A surface crowded with charged side chains poses an awkward problem for an antibody: acids and bases lie close together, and burying either costs it the water around it. The site considered here, on large ribosomal subunit protein uL29 from Archaeoglobus fulgidus, consisted of helices rich in arginine and glutamate, together with adjoining loops. All structures and binding outcomes described below came from computational prediction, and none was measured.

Target sequence: MKAVKMKEIREMSREEKLRKLRELELELLKLRTLVRSGGAVENPGRINLIRKDIARLKMALCEEGYRV

Starting antibody Fv: VH: QVQLVQSGAEVKKPGASVKVSCKASGYTFTEYRINWMRQAPGQGLEWMGWITVRANYPKYADKFQGRVTFTLDTSISTAYMELSRLRSDDTAVYYCARVDREVNALAYWGQGTLVTVSS VL: DVVMTQSPLSLPVTLGQPASISCRSSQSLLDVYGNNLLHWYLQKPGQSPQLLIYKGSNRASGVPDRFSGSGSGTDFTLKISRVEAEDVGVYYCMQDFPSPPTFGQGTKLEIK

This is the structural model for those sequences.
Amino acid sequence: MKAVKMKEIREMSREEKLRKLRELELELLKLRTLVRSGGAVENPGRINLIRKDIARLKMALCEEGYRV
Amino acid sequence: QVQLVQSGAEVKKPGASVKVSCKASGYTFTEYRINWMRQAPGQGLEWMGWITVRANYPKYADKFQGRVTFTLDTSISTAYMELSRLRSDDTAVYYCARVDREVNALAYWGQGTLVTVSS
Amino acid sequence: DVVMTQSPLSLPVTLGQPASISCRSSQSLLDVYGNNLLHWYLQKPGQSPQLLIYKGSNRASGVPDRFSGSGSGTDFTLKISRVEAEDVGVYYCMQDFPSPPTFGQGTKLEIK
Repeated sequence: MKAVKMKEIREMSREEKLRKLRELELELLKLRTLVRSGGAVENPGRINLIRKDIARLKMALCEEGYRV
Repeated sequence: QVQLVQSGAEVKKPGASVKVSCKASGYTFTEYRINWMRQAPGQGLEWMGWITVRANYPKYADKFQGRVTFTLDTSISTAYMELSRLRSDDTAVYYCARVDREVNALAYWGQGTLVTVSS
Repeated sequence: DVVMTQSPLSLPVTLGQPASISCRSSQSLLDVYGNNLLHWYLQKPGQSPQLLIYKGSNRASGVPDRFSGSGSGTDFTLKISRVEAEDVGVYYCMQDFPSPPTFGQGTKLEIK
């Protein structure tokens, strides 16, 4: 099950997409920092889901001409 | 070189429809959206919507929802805008445009298509 | 919708003199990455709009350095250091940050 569908992402404004992208980048950073420090990640697939959503947001931004 | 070449001027009666074409060249058509704007005589620019070419997925400005349709023929790298139930205040120059990803702004504009709606 | 307000709407200028055009948005155009998603276009008589300034202050390719953009957030200015005859036309600011994208009313620059 996808975390966010491409249809939903394409409906977002540029402002909304950039805000969501920043949120996911910061969340990914927090999770990677936890793993690096030896902490347990409760849902191991969550990092992969976040990475996929980041990729989808970047693709949609690229479609509209905003290269991140 | 990136080019957007639009169909020629049209004269229409109120109640008719018009279909404006926008033929793209100089880039991979499916990699970019096509935006549509219009400009009434002596007035400013107004965004009508866009179509995501790869997904064949349009978004319409609220003002035009229900009267405008964006379509594609990817085999000839062409986008279309059809506006129905024309009124005299639909008289305008209609533009297609594409972004430049290096600057994050609409940089490539078609030459414009004048649509005149008169009784 | 974000309202883009330009002033002046009519700008007669003597050749060789400076010109300044203001654009104010009804909400901030500064994104979370520090970019202002505000652009300036010139529409010369009988032509399509052409991009002059992107993201507040960056000159588009081929645009003379007498054009400059400044400002951030809600207040933006386009300046022409020395107006030339080829600069005649209508200048628009445009935002593409919140949906829908919106344009200012335009500033018609004329040589007096």

Antibody residues are marked HC for the heavy chain or LC for the light chain, and residues without a prefix belong to the target. Numbering runs sequentially along each chain.

The first trial made the change HC N104->Y in CDR-H3, where the asparagine rested against the target's Y66. Computed binding went down sharply. The variant could not be placed reliably on the target, so crowding by the larger ring was only a possible explanation. The starting design remained the incumbent, the best design so far.

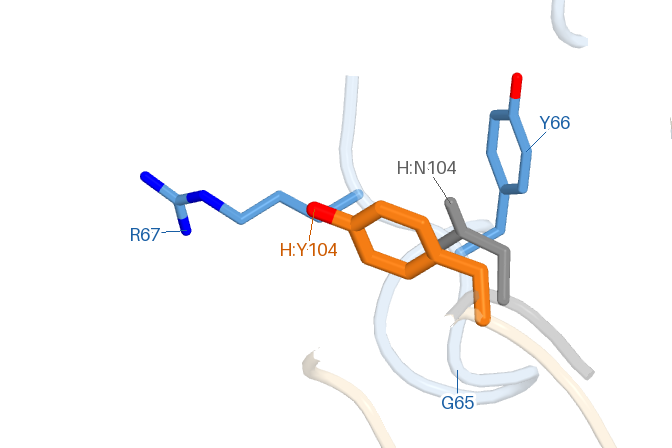
HC N104->Y beside G65, Y66 and R67, with the old side chain in gray, the new one in orange and target residues in blue. In every panel, a dashed line is a polar contact in that particular model; the text counts only contacts that most of the models share.

The second trial combined HC N104->L with LC F97->M in CDR-L3. The asparagine had touched Y66, while the phenylalanine lay against E15 and made backbone hydrogen bonds with R14 and E15. Predicted affinity decreased greatly. No dependable structure emerged, and the loss could not be assigned to either change.

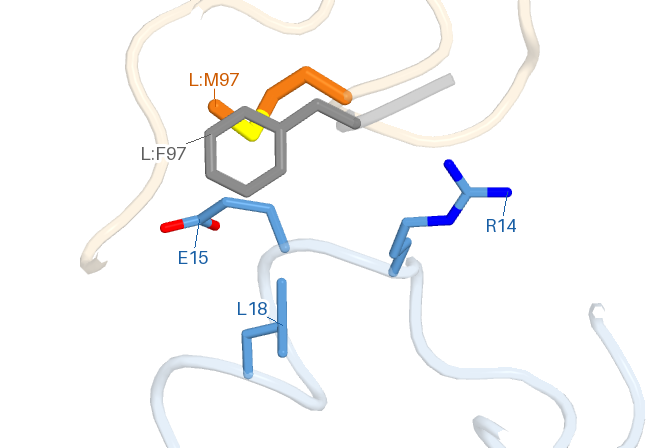
LC F97->M with target residues R14, E15 and L18.

In CDR-H3, HC R101->D replaced an arginine that hydrogen-bonded to the backbone of C62, touched C62 and G65, and sat near the like charge of R67. The variant was predicted to bind more weakly. Its geometry was uncertain, but a short aspartate may have given up more in reach than it gained by reversing the charge.

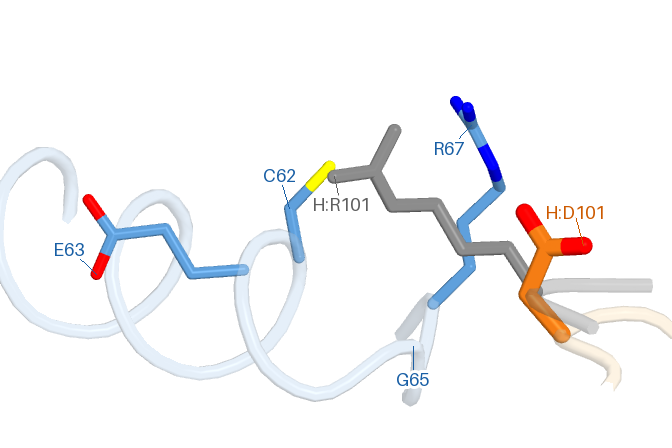
HC R101->D near target residues C62, E63, G65 and R67.

LC Y33->N removed a CDR-L1 ring that lay on L18 and R22 and hydrogen-bonded to E25. This change was computed to be unfavorable. The model gave no trustworthy arrangement, although asparagine was plausibly too small to cover the same stretch of helix.

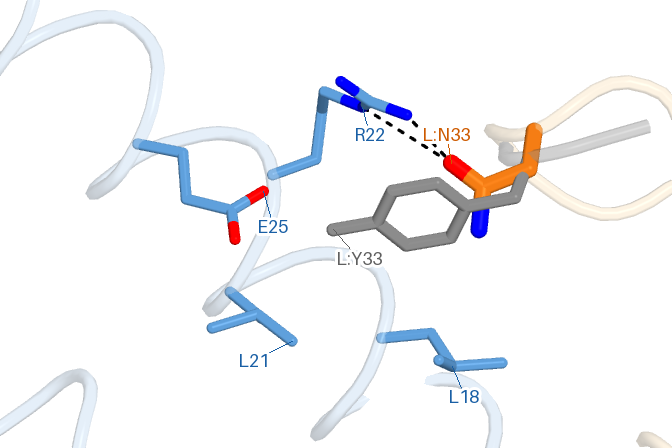
LC Y33->N with target residues L18, L21, R22 and E25.

Next came HC R33->A in CDR-H1. The arginine contacted E63 and E64, formed a salt bridge with E64 and a backbone hydrogen bond with E63, and lay close to the positive K17. Computed binding went up by a large margin, and this variant became the incumbent. Alanine kept the backbone bond and still touched E64, while HC W50 reached E64, HC Y32 reached G65 and HC N104 reached R67. Some light-chain hydrogen bonds were lost. The long, positive side chain had apparently cost more in crowding or repulsion than its salt bridge repaid.

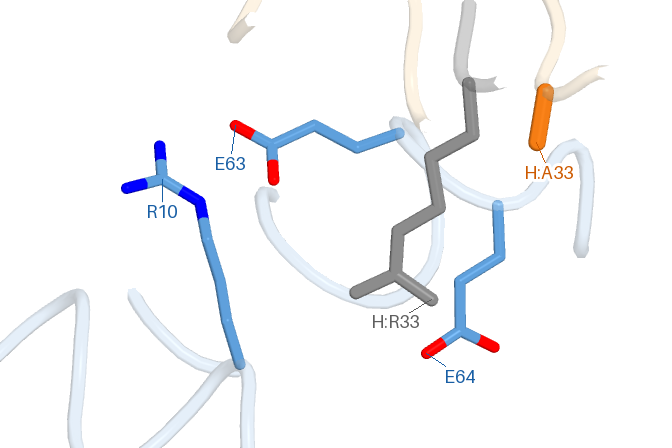
HC R33->A beside target residues R10, E63 and E64.

On that background, HC Y57->L altered a CDR-H2 tyrosine that spanned K7, R10 and E11 and hydrogen-bonded to E11. Predicted affinity decreased. Leucine touched only R10, and light-chain contacts with S13, E15 and L18 also slipped. A branched side chain probably covered these long charged residues less well than a flat ring.

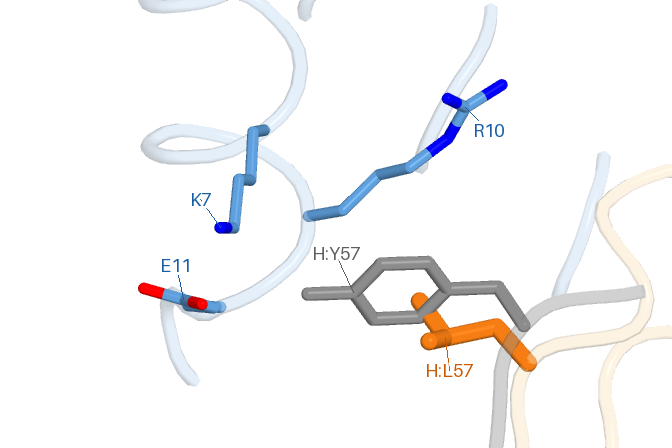
HC Y57->L with target residues K7, R10 and E11.

LC F97->L replaced a ring that now contacted E15 and L18, at a position whose backbone bonded to that of E15. Computed binding was essentially unchanged, and the incumbent stayed. Leucine preserved both interactions with E15 while LC V32 picked up L18, suggesting that aromatic character was dispensable here.

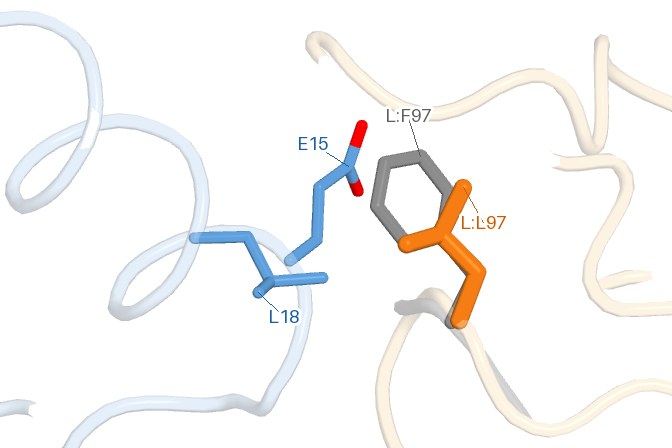
LC F97->L beside target residues E15 and L18.

HC Y57->F removed the hydroxyl from the tyrosine that lay across K7, R10 and E11 and bonded to E11. Predicted affinity held about level, and the change was not kept. Phenylalanine still covered R10 and E11, with some reshuffling of contacts elsewhere. Set beside the leucine result, this implied that the ring mattered more than the hydrogen bond.

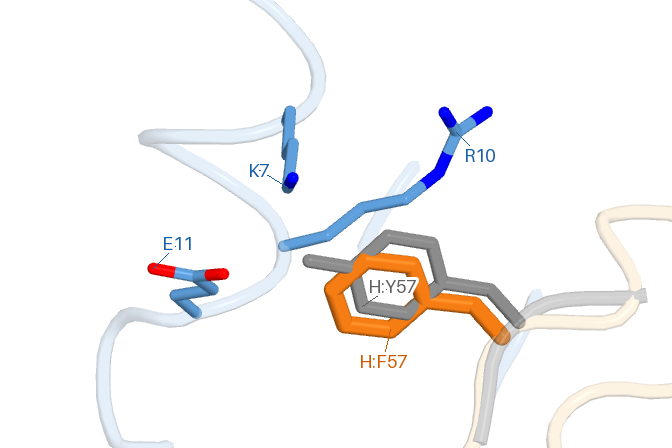
HC Y57->F with target residues K7, R10 and E11.

The ninth trial paired LC L37->H in CDR-L1 with LC F97->L. The original leucine only grazed R14, L18 and Y66, and the phenylalanine contacted E15 and L18. The pair was predicted to bind more tightly, and both changes entered the incumbent. Histidine settled against R14 and Y66, LC L97 touched R14 while holding E15, and LC D96 also closed in on R14. Because LC F97->L alone had been neutral, histidine probably supplied the gain, though cooperation was possible. A flat, polar ring can suit both arginine and tyrosine neighbors.

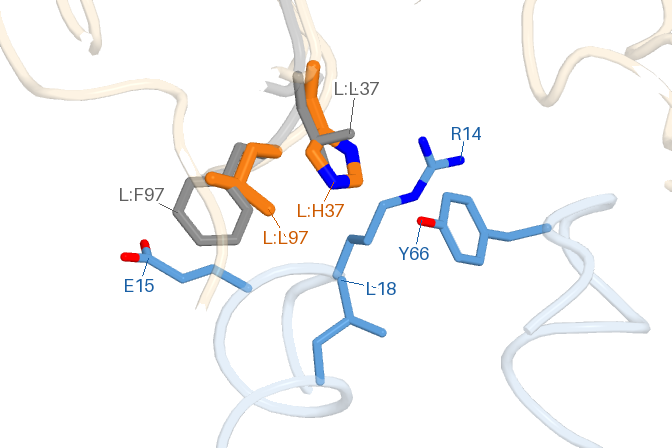
LC F97->L and LC L37->H among target residues R14, E15, L18 and Y66.

LC H37->Q then exchanged the ring lying against R14 and Y66 for a flexible amide. Computed binding went down. Glutamine hydrogen-bonded to Y66, but packing against R14 disappeared here and at LC D96 and LC L97. Polarity alone seemed insufficient to hold this cluster together.

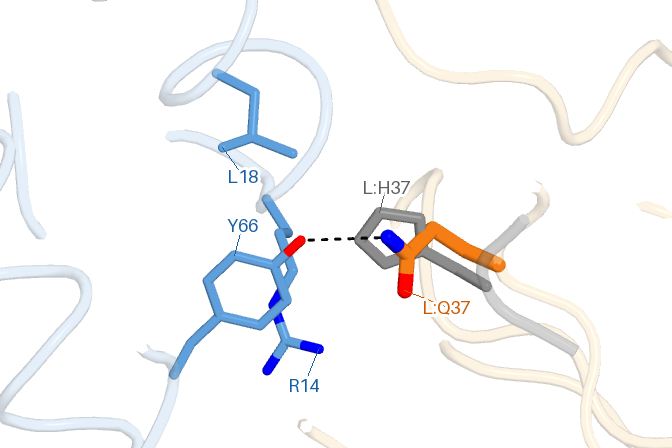
LC H37->Q beside target residues R14, L18 and Y66.

HC A33->K replaced the alanine that touched E64 and bonded to the backbone of E63. The change was computed to be strongly unfavorable. Lysine lay against both glutamates without forming a salt bridge, the backbone bond vanished, and HC N104 lost R67. New light-chain hydrogen bonds to Y66 did not compensate. As with arginine, a long cation appeared to fit poorly despite its acidic neighbors.

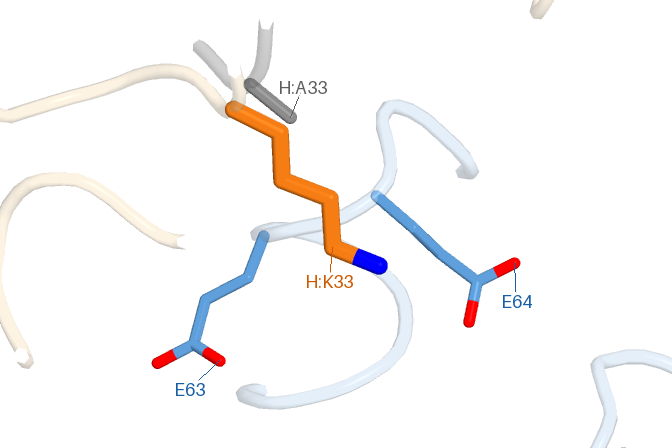
HC A33->K with target residues E63 and E64.

The twelfth trial joined HC K59->N in CDR-H2 with LC D96->E in CDR-L3. The lysine hydrogen-bonded to the backbone of E11 and M12, and the aspartate held R14 through packing, a salt bridge and a backbone hydrogen bond. Predicted affinity decreased. Asparagine merely brushed R10 and E11, whereas glutamate kept the polar links to R14 and added packing and a hydrogen bond with Y66. LC L97 lost contact with R14. The lost lysine bonds were a plausible cause, but this trial could not separate the two changes.

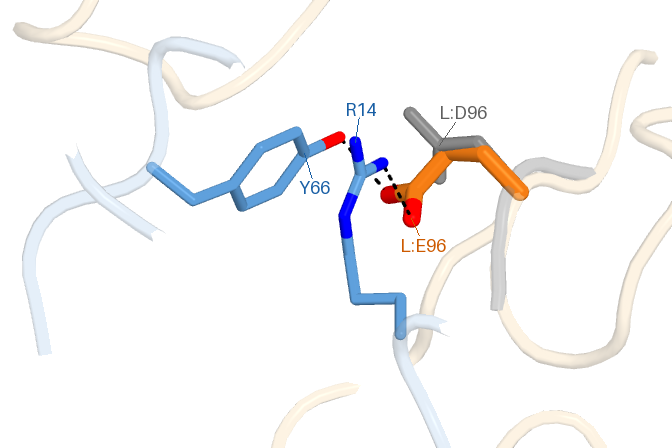
LC D96->E beside target residues R14 and Y66.

HC K59->N was then made alone, again replacing the lysine that reached the backbone of E11 and M12. This variant was predicted to bind far more weakly. Asparagine scarcely reached R10, and nearby HC Y57 lost its packing on K7 and E11. Lysine's length probably anchored this loop. The milder loss in the preceding trial hinted that LC D96->E had partly compensated, although it was never tried by itself.

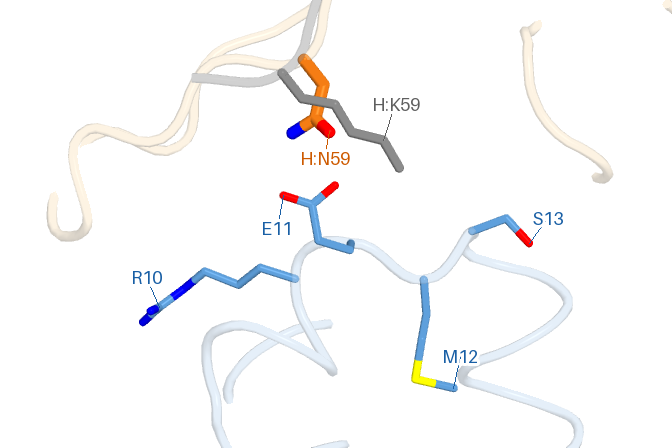
HC K59->N with target residues R10, E11, M12 and S13.

LC Y33->F altered the tyrosine that rested on L18, R22 and E25 and hydrogen-bonded to E25 and the backbone of R22. Computed binding hardly moved, and the incumbent stood. Phenylalanine lost those bonds but lay on L18, L21 and R22, while HC A33 lost its contacts with E63 and E64. Given the earlier asparagine result, the ring again seemed more important than the hydroxyl.

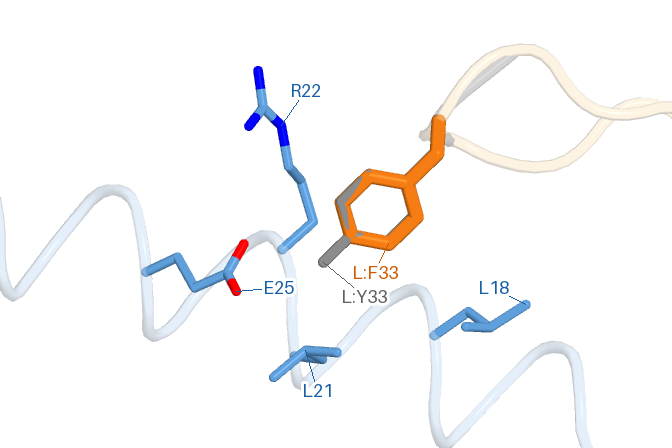
LC Y33->F near target residues L18, L21, R22 and E25.

In CDR-L3, LC P98->H replaced a proline that made only glancing contact with E15. Predicted affinity increased, and the histidine was carried forward in the incumbent. It lay against E15 with no contacts gained or lost elsewhere, so fuller coverage of that glutamate by a polar ring was the likely reason.

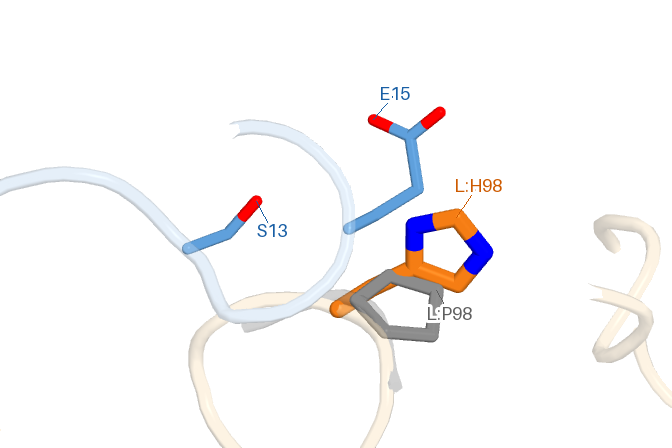
LC P98->H beside target residues S13 and E15.

LC V32->I enlarged a CDR-L1 valine that touched R19 and R22. The change was computed to be neutral and was not retained. Isoleucine touched the same residues, suggesting that its extra carbon found nothing useful to fill.

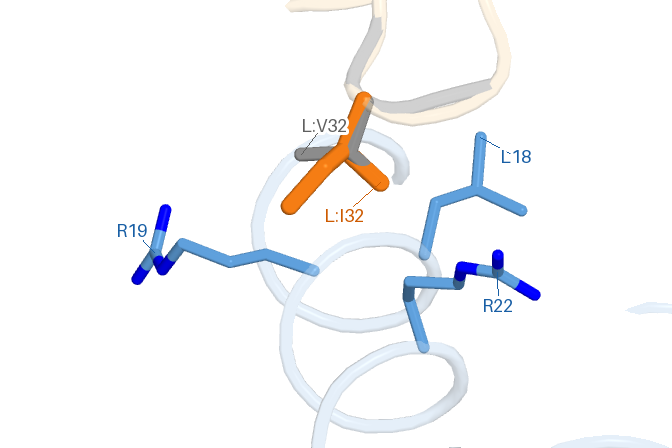
LC V32->I with target residues L18, R19 and R22.

HC A33->K was next combined with LC H98->R, replacing the alanine against E64 and the histidine against E15. Computed binding went down. Arginine still touched E15, lysine touched E63 and E64, and neither formed a salt bridge. HC N104 again lost R67. The lysine's earlier result made it the likelier cause, leaving the arginine's own effect unresolved.

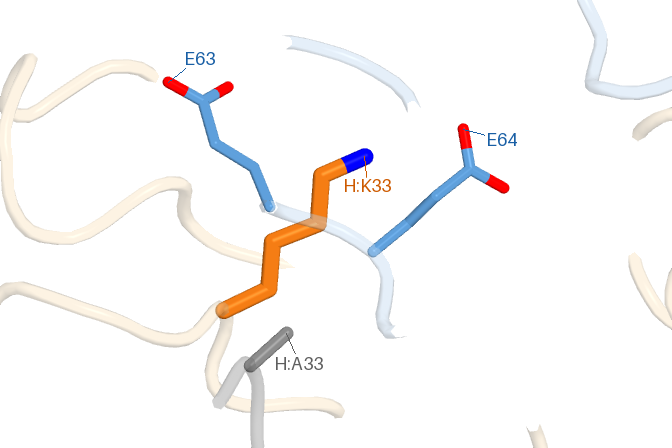
HC A33->K beside target residues E63 and E64.

HC V99->K put a charge in place of a CDR-H3 valine that rested on G65. Predicted affinity stayed about the same, so the incumbent was retained. Lysine kept the G65 contact and formed a salt bridge with E64, but it also approached the positive R14, and HC N104 lost its packing on R67. Attraction and repulsion may have roughly canceled.

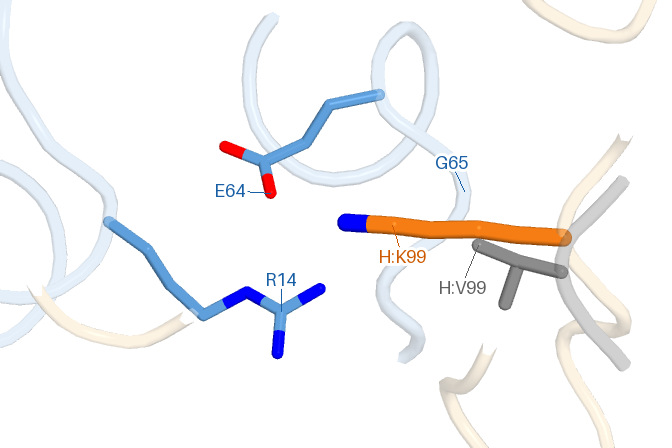
HC V99->K among target residues R14, E64 and G65.

The best design of the series carried HC R33->A, LC L37->H, LC F97->L and LC P98->H. It was predicted to bind far more tightly than the start, and its interface was modeled with confidence.

Final sequence: VH: QVQLVQSGAEVKKPGASVKVSCKASGYTFTEYAINWMRQAPGQGLEWMGWITVRANYPKYADKFQGRVTFTLDTSISTAYMELSRLRSDDTAVYYCARVDREVNALAYWGQGTLVTVSS VL: DVVMTQSPLSLPVTLGQPASISCRSSQSLLDVYGNNHLHWYLQKPGQSPQLLIYKGSNRASGVPDRFSGSGSGTDFTLKISRVEAEDVGVYYCMQDLHSPPTFGQGTKLEIK

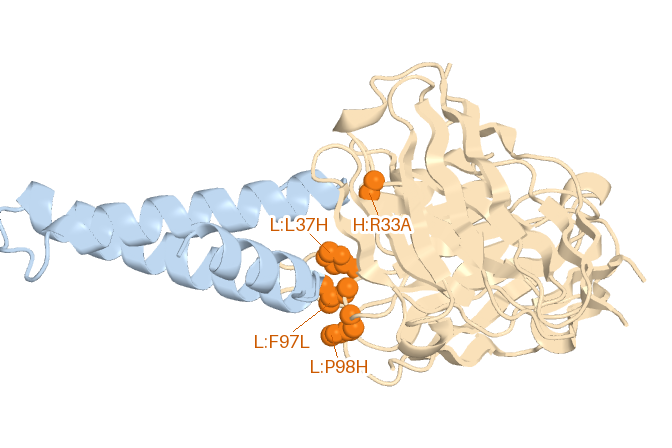
The whole final complex, with the target in pale blue, the antibody in pale orange and the side chains that differ from the start as orange spheres.

For this target, the predictions favored close fit over simple charge matching. Against E63 and E64, they preferred a small residue at HC position 33. Along K7 to M12, they favored an aromatic ring at HC position 57 and the long reach of lysine at HC position 59. The patch around L18 and R22 called for another ring at LC position 33, with tyrosine and phenylalanine about equal at both aromatic sites. Around R14, E15 and Y66, the preferred arrangement had histidines at LC positions 37 and 98, an acid at LC position 96 paired with R14, and a hydrophobic residue at LC position 97. Near the target's C-terminus, it retained HC R101 and HC N104 as partners for the backbone, along with the salt bridge from HC E102 to R67, which was never varied.

The choices to avoid, according to the predictions, were long cations at HC position 33, tyrosine and perhaps other bulky residues at HC position 104, nonaromatic replacements for the rings at HC position 57 and LC positions 33 and 37, and short side chains where HC K59 and HC R101 reached the target's backbone.